# Notebook: a two-helix minibinder on a capsid cement protein

## The surface being covered

The target is a capsid cement protein from Desulfosarcina, possibly one domain of a longer protein. The binder covers a patch of strands edged by loops. Greasy side chains line the strands, with polar groups, a few charges and open backbone around them. The binder is a 64-residue minibinder that lays two helices and a following loop across this patch.

Target: MQQRMDLNLVAGSALANHRLLKLSSGEAVYNTETSTDQPIGVSKLNVDVGGDVSIEPVNKPGTVEICAAGAISQDADVYAADDGKIQALPASAGTYRKIGIAMKAASGDGSIIEVLPYGYTDTTTVT

Starting binder: MYSLVEALQRLQEQGYSSEELRKFAELWERMAKENGSGEWYEMSEEEMEELLRELEEEIEEEES

Predicted starting complex, target first:
Amino acid sequence: MQQRMDLNLVAGSALANHRLLKLSSGEAVYNTETSTDQPIGVSKLNVDVGGDVSIEPVNKPGTVEICAAGAISQDADVYAADDGKIQALPASAGTYRKIGIAMKAASGDGSIIEVLPYGYTDTTTVT
Amino acid sequence: MYSLVEALQRLQEQGYSSEELRKFAELWERMAKENGSGEWYEMSEEEMEELLRELEEEIEEEES
């Protein structure tokens, strides 16, 4: 019954696999670093604009694989980054949306790591 | 209370099409703008029912 748990939405832009998604005008697009974005899940495939994207929802049990925007330590909290990626908590002042916990380290931008979704209704403010 | 994800999952399980889910998501976005403060928005049962009524009205209008 795995298909019943996945969401299927229209892609609002070309989407790569393993990217965190949000809605824009009812269509799935990359989530961003903007803390007011509400992520819905993670893409399961590459899809062209207008295609159907299968999405692992953020509320599913277990881990989900997400592309990192930079280096992340194992067991670190991870936060939303641009282009549907995740990152360690930035040092720059700002408010950042928590996504979950890295189950393994990411070596840099482009690394795909398992993340346990957790705390994604919360933000962290760096002053 | 329903997050957007929970609402979409429920509608998908009830047989709504991807196009109907897209329309629901547009209505949700409007409600979130009206009621949200830039924080995580979740809707009450009443808000969910209201969005469903609006969705059904849009579906009926397109079928006319």

Structures and binding calls alike come from computation, and nothing here was measured at the bench.

In the starting model, binder L4 and V5 on helix 1 met the target's I40, and L8 sat against target L7. On helix 2, binder L21 covered target L9, A25 sat by L23 and G26, and R22 lay along G26 and E27. In the loop, binder W40 spread over target Q38, R97, Y120 and T121.

## Both helices over the leucine strand

The first variant was Q9->M. Binder Q9, on helix 1, rested on target L7 and P57 and hydrogen-bonded to N59. The mutation was predicted to spare affinity for the target, so the starting design stayed the running best. M9 kept L7 and P57 and added M5 and D6, but the bond to N59 was gone. The extra greasy contact may have paid for the lost hydrogen bond.

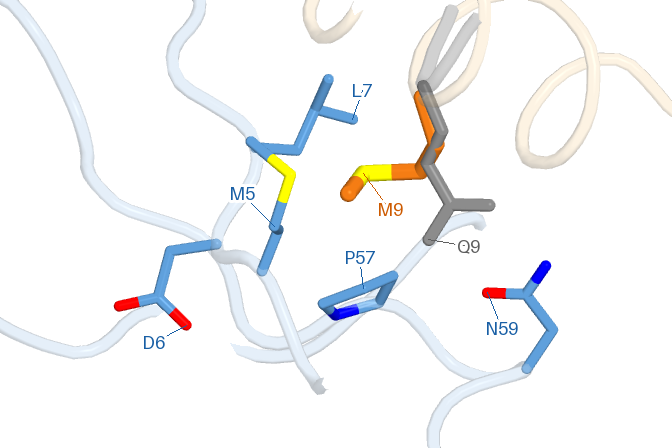
Close-up of Q9->M with target M5, D6, L7, P57 and N59; the old side chain is gray, the new one orange and the target's residues blue. Dashes in these pictures mark polar contacts in a single prediction; the description keeps to bonds found in a majority of the models.

Next came A25->I, in helix 2, where the small alanine touched target L23 and G26. A25->I yielded a binder that, compared to the running best, was predicted to grip the target more firmly, and it became the new running best. I25 held both contacts and reached L9 as well. Binder S18 also gained a hydrogen bond to target D52, while L4 lost its contact with I40. The larger hydrophobic side chain probably suits the greasy strand better.

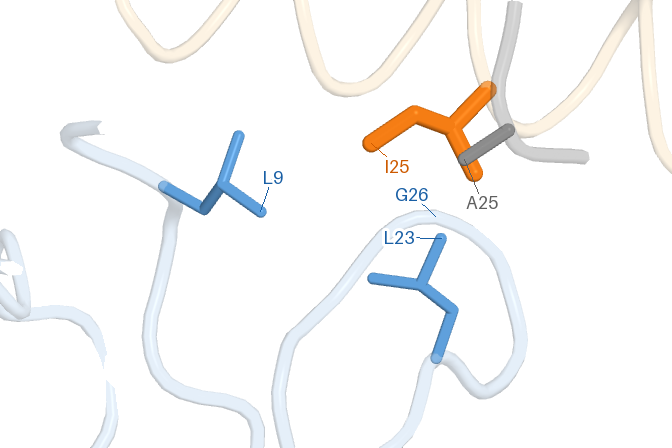
Close-up of A25->I with target L9, L23 and G26.

L21->V followed, also in helix 2, at the leucine lying against target L9. Predicted call: it sharply reduces binding. The running best was unchanged. V21 made only marginal contact with L9, and the S18 bond to D52 and the W40 backbone bond to Q38 disappeared too. Valine is shorter than leucine, which likely left the target's leucine poorly covered.

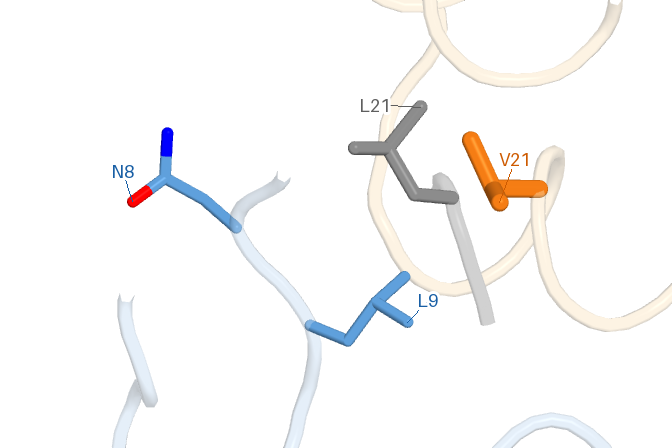
Close-up of L21->V with target N8 and L9.

Q9->I returned to helix 1, where Q9 in the running best leaned on target L7. Regarding the target, this variant was predicted to be as good a binder as the running best, which was kept. I9 leaned on L7 in the same way. With the one listed contact preserved, little change would be expected.

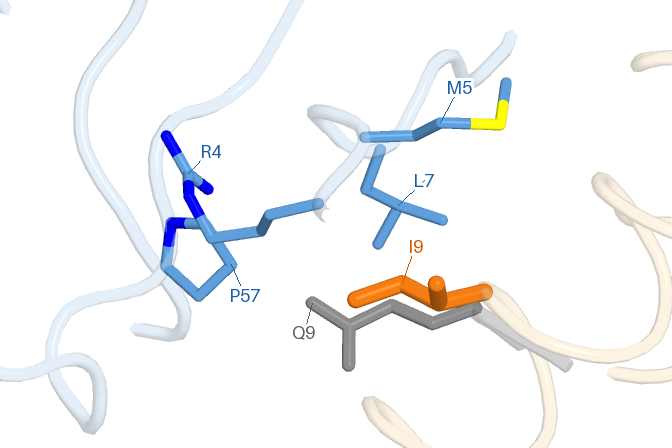
Close-up of Q9->I with target R4, M5, L7 and P57.

## The loop tryptophan and the face of helix 2

W40->D was made in the loop. Binder W40 covered target Q38, P39, R97, Y120 and T121, and its backbone hydrogen-bonded to Q38. What this variant does to predicted binding, relative to the running best, is reduce it, so it was not carried forward. D40 kept only a hydrogen bond to Q38. A small, charged side chain cannot replace the broad aromatic surface, the likely cause of the loss.

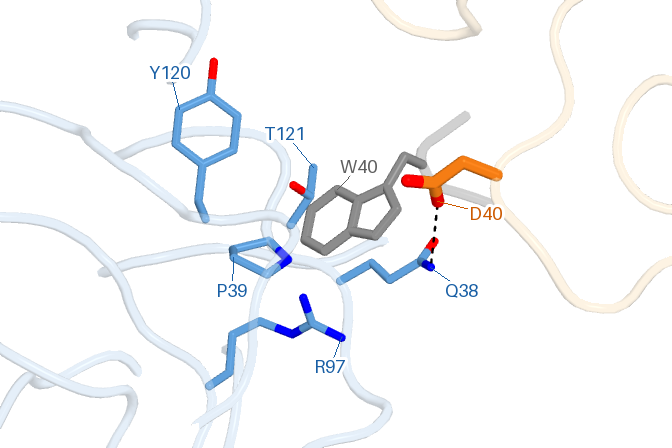
Close-up of W40->D with target Q38, P39, R97, Y120 and T121.

R22->I changed a helix 2 arginine that lay over target V10, G26 and E27. The model said that it greatly weakens the interface with the target, and the running best stayed in place. I22 could not be placed with confidence, so there were no new contacts to read. Isoleucine lacks the positive charge that suits a neighbor like E27, which may be what was missed.

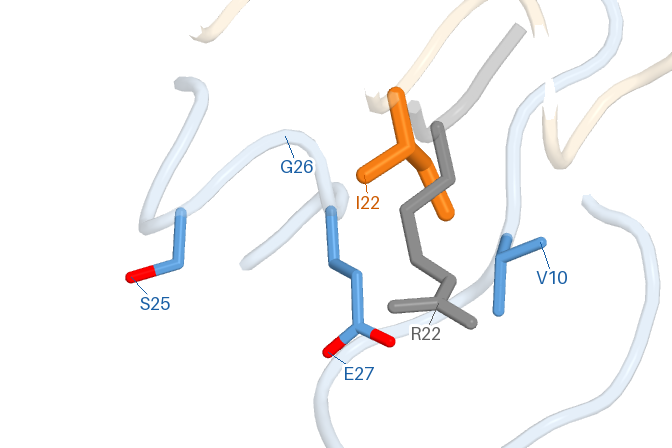
Close-up of R22->I with target V10, S25, G26 and E27.

L21->Y tested the leucine over target L9 again, this time with a larger aromatic residue. The mutation was predicted to compromise affinity for the target severely, and it was dropped. The model gave no dependable position for Y21. Tyrosine is bulkier than leucine and carries a polar hydroxyl, so it may simply not fit over L9.

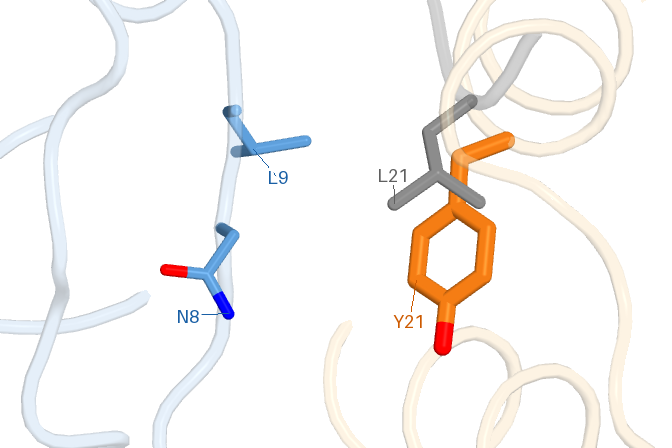
Close-up of L21->Y with target N8 and L9.

S18->H sat near the start of helix 2, where S18 touched target L9 and hydrogen-bonded to D52. S18->H yielded a binder that, compared to the running best, was predicted to grip the target less firmly, and the running best stood. H18 gained a hydrogen bond to the backbone of N8 and lay against N8 and D52, but it gave up L9 and the bond to D52. The bulkier ring probably disturbed an arrangement that suited a small polar residue.

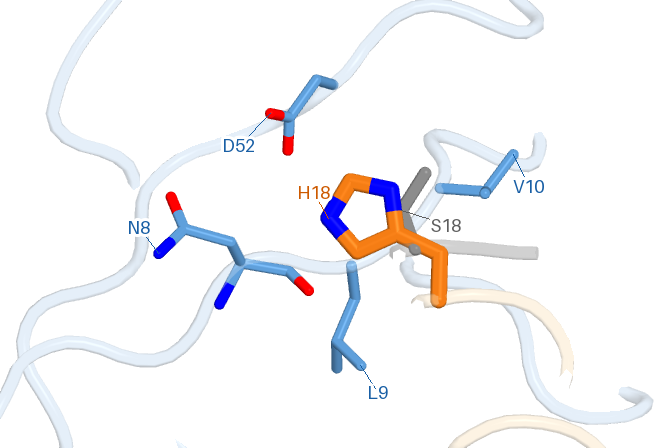
Close-up of S18->H with target N8, L9, V10 and D52.

E26->I was also on helix 2, where E26 rested on target S25. Predicted call: it enhances binding. This variant became the running best, now carrying I25 and I26. I26 rested on S25 just as the glutamate had, so the contacts did not explain the gain.

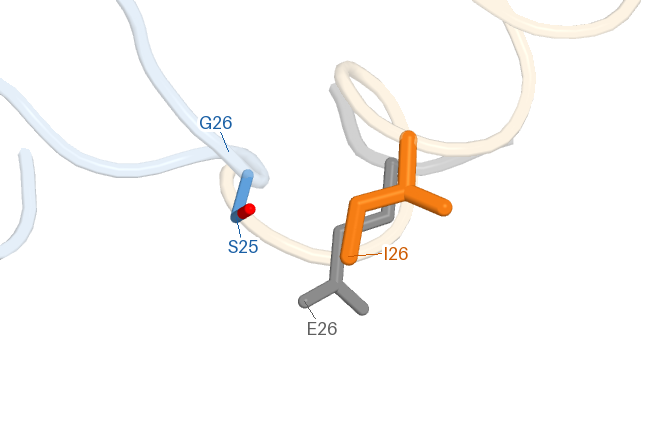
Close-up of E26->I with target S25 and G26.

## Helix 1 along the target's N-terminal strand

L8->F enlarged the helix 1 leucine that sat against target L7. Regarding the target, this variant was predicted to be a far worse binder than the running best, which was retained. F8 had no reliable placement, so its contacts could not be compared. The flat, bulkier ring may be too large for the space leucine filled.

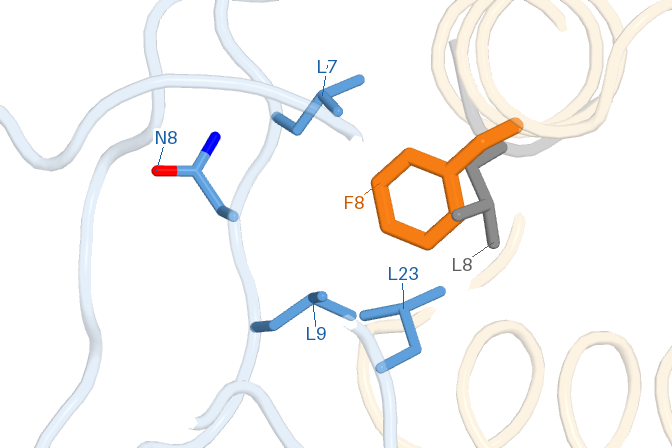
Close-up of L8->F with target L7, N8, L9 and L23.

L8->Q/R22->S changed both helices at once. Binder L8 sat against target L7, and R22 covered V10, G26 and E27. What this variant does to predicted binding, relative to the running best, is reduce it greatly, and neither mutation was kept. Neither new side chain was confidently placed. The pair removed a greasy contact and a positive charge together, and this variant cannot divide the blame between them.

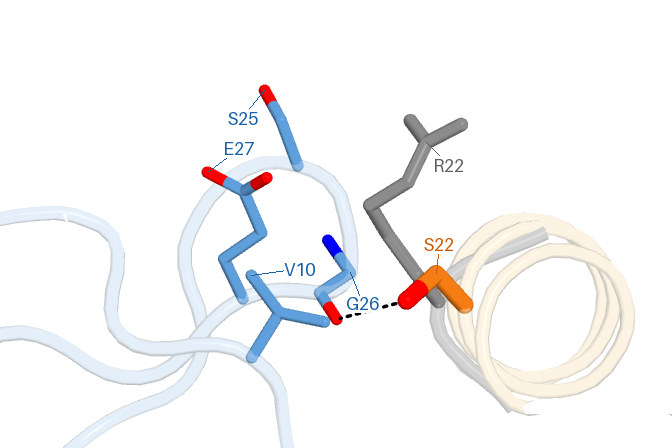
Close-up of R22->S, from the L8->Q/R22->S variant, with target V10, S25, G26 and E27.

E6->Q swapped a helix 1 glutamate that only grazed target N59. The model said that it leaves the interface with the target intact, and the running best did not change. Q6 had no lasting contact with the target. With so little touching at the outset, there was probably little to lose.

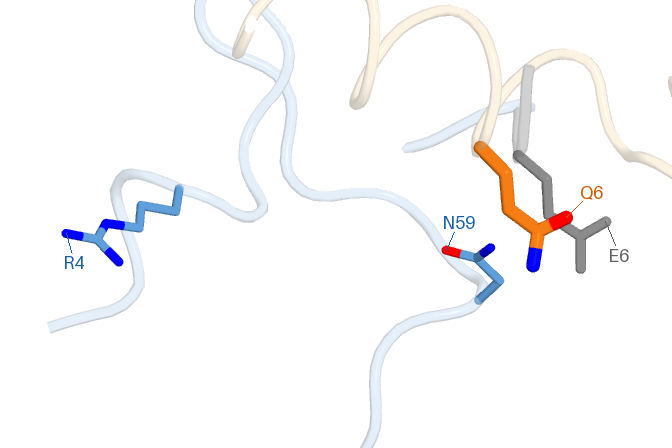
Close-up of E6->Q with target R4 and N59.

## Helix 2 again, and the polar edge of helix 1

E19->A/I25->M paired two helix 2 mutations. Binder E19 made only a faint contact with target V10, while I25 covered L23 and G26. The pair was predicted to compromise affinity for the target heavily, and the running best was kept. A19 touched nothing steadily, yet M25 lay on L9, L23 and G26. Binder R22 even gained a salt bridge with target E27, while Q9 lost its contacts with M5 and L7, and S18 lost L9. These mixed changes did not account for so large a drop, and the two mutations were not separated.

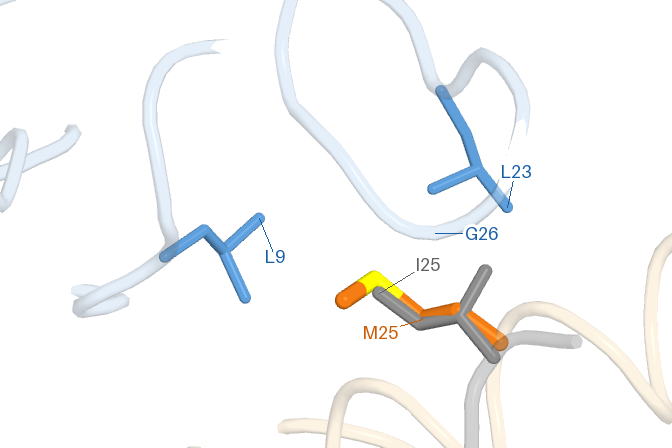
Close-up of I25->M, from the E19->A/I25->M variant, with target L9, L23 and G26.

E6->D shortened the helix 1 acid that grazed target N59. E6->D yielded a binder that, compared to the running best, was predicted to grip the target just as firmly, and it was not adopted. D6 formed a salt bridge with target K60, but binder E39 lost its salt bridge with R97 and Q9 lost its hydrogen bond to N59. The gains and losses may have roughly balanced.

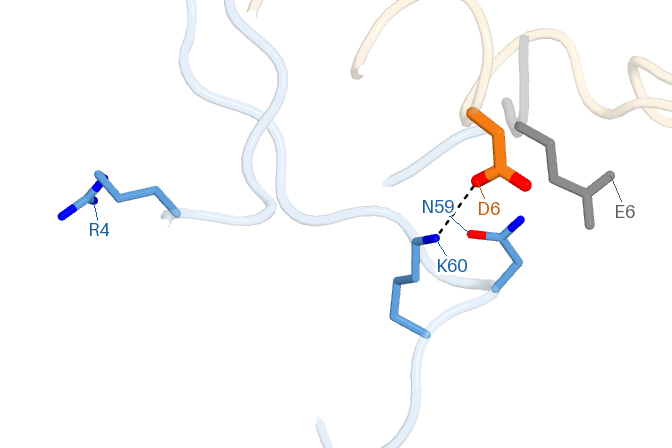
Close-up of E6->D with target R4, N59 and K60.

Q12->L/E19->K touched both helices. Binder Q12 hydrogen-bonded to the backbone of target D6 and N8 and rested on L7, while E19 barely met V10. Predicted call: the pair sharply reduces binding. The running best remained. Neither L12 nor K19 was placed with confidence. Leucine's side chain cannot hydrogen-bond to that backbone, a plausible part of the loss, though the share due to E19->K is unknown.

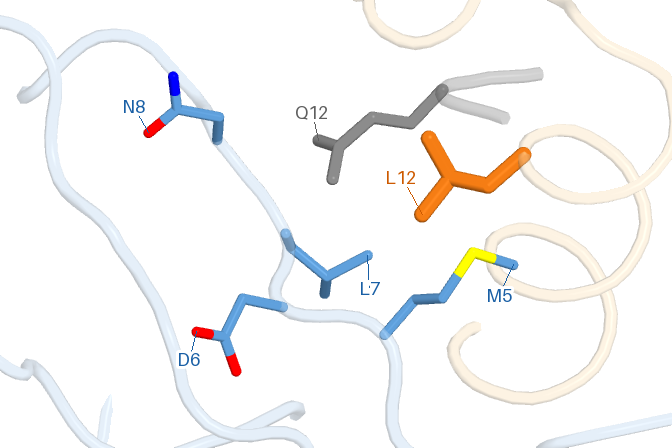
Close-up of Q12->L, from the Q12->L/E19->K variant, with target M5, D6, L7 and N8.

## The loop beside the strand, and the helix ends

E19->R/E39->I combined helix 2 with the loop. Binder E19 hardly touched target V10, and E39 held a salt bridge with R97. Regarding the target, this variant was predicted to be a better binder than the running best, and it took over that role. R19 hydrogen-bonded to the backbone of G50. I39 settled on L23, Q38 and I40, with a backbone hydrogen bond to Q38. Binder W40 lost its contacts with Q38 and P39, so the loop had shifted its contacts. Greasy I39 probably suits L23 and I40 better than an acid would, but the pair was never split.

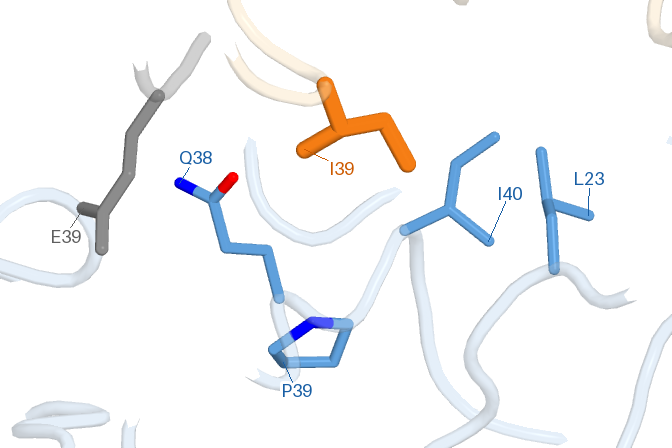
Close-up of E39->I, from the E19->R/E39->I variant, with the old binder laid onto the new pose and target L23, Q38, P39 and I40 drawn.

E6->D was then repeated on the new background, where E6 had no steady contact with the target. What this variant does to predicted binding, relative to the running best, is essentially nothing, so E6 stayed. D6 had no steady contact either, and the only listed change was the loss of I39's contact with I40. A side chain that touches nothing can probably be swapped for a similar one at little cost.

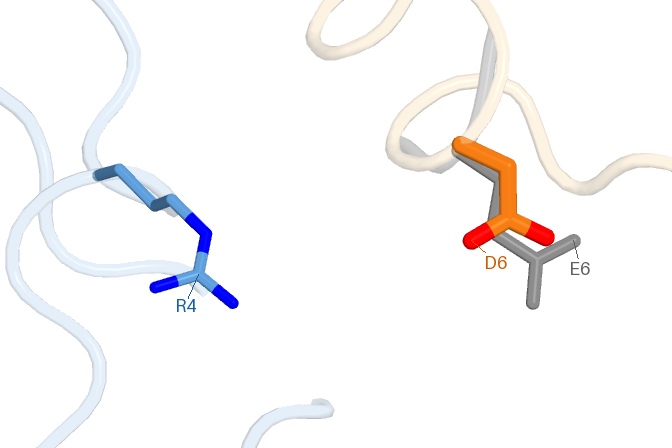
Close-up of E6->D, on the new background, with target R4.

Q9->R/Q12->Y altered two helix 1 glutamines. Binder Q9 hydrogen-bonded to the backbone of target M5 and rested on that residue. Q12 bonded to the backbone of D6 and N8 and leaned on L7. The model said that the pair weakens the interface with the target, and it was not carried forward. R9 still touched M5 but brought its positive charge close to target R4, while Y12 kept only a contact with N8. Like charges repel, which may have contributed, as may the lost hydrogen bonds; the pair does not show which mattered more.

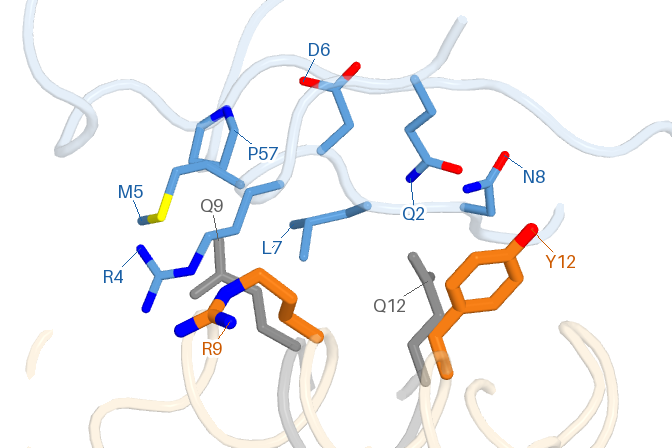
Close-up of Q9->R/Q12->Y with target Q2, R4, M5, D6, L7, N8 and P57.

## The overall best

The best design overall was the E19->R/E39->I variant, which also carried A25->I and E26->I. It was predicted to bind far better than the starting design.

Final binder: MYSLVEALQRLQEQGYSSRELRKFIILWERMAKENGSGIWYEMSEEEMEELLRELEEEIEEEES

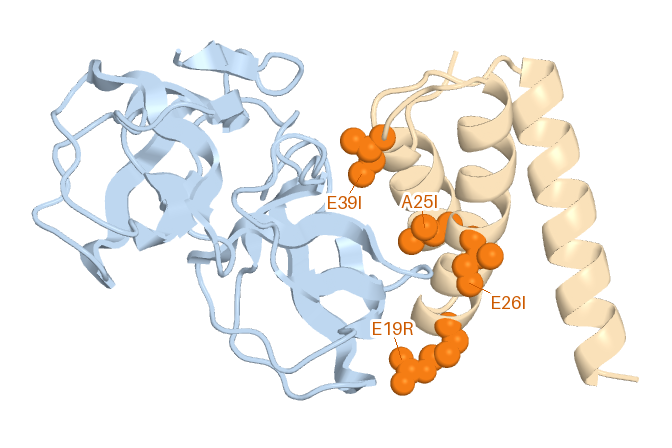
The whole final complex, with the target pale blue, the binder pale orange, and the side chains that differ from the start shown as orange spheres.

## What this target wants from a binder

The predictions favor a greasy core across the two helices. Leucine is the choice at binder position 21, over target L9, where both a shorter and a bulkier residue were costly. Leucine is also favored at position 8, against target L7: phenylalanine alone fared far worse, and glutamine did too, though alongside R22->S. At position 25 isoleucine was better than alanine. Methionine there was tried only together with E19->A, so its own effect is open.

Around that core, the predictions favor specific polar groups. Arginine belongs at position 22, near target E27, since isoleucine alone was a heavy loss. Glutamine at position 12 reaches the backbone of target D6 and N8, and both replacements came in losing pairs, so its importance is likely rather than isolated. Serine at position 18, near L9 and D52, was better than histidine.

In the loop, keep a broad aromatic at position 40, not a small acid. Isoleucine at 39 and arginine at 19 improved the prediction as a pair, and their separate shares are unknown. Isoleucine at 26 helped for reasons the contacts do not show.

Positions 6 and 9 look more forgiving. Glutamine and aspartate did no harm at 6, nor did methionine and isoleucine at 9. Arginine at 9 is best avoided because of nearby target R4, though that caution rests on a double mutation.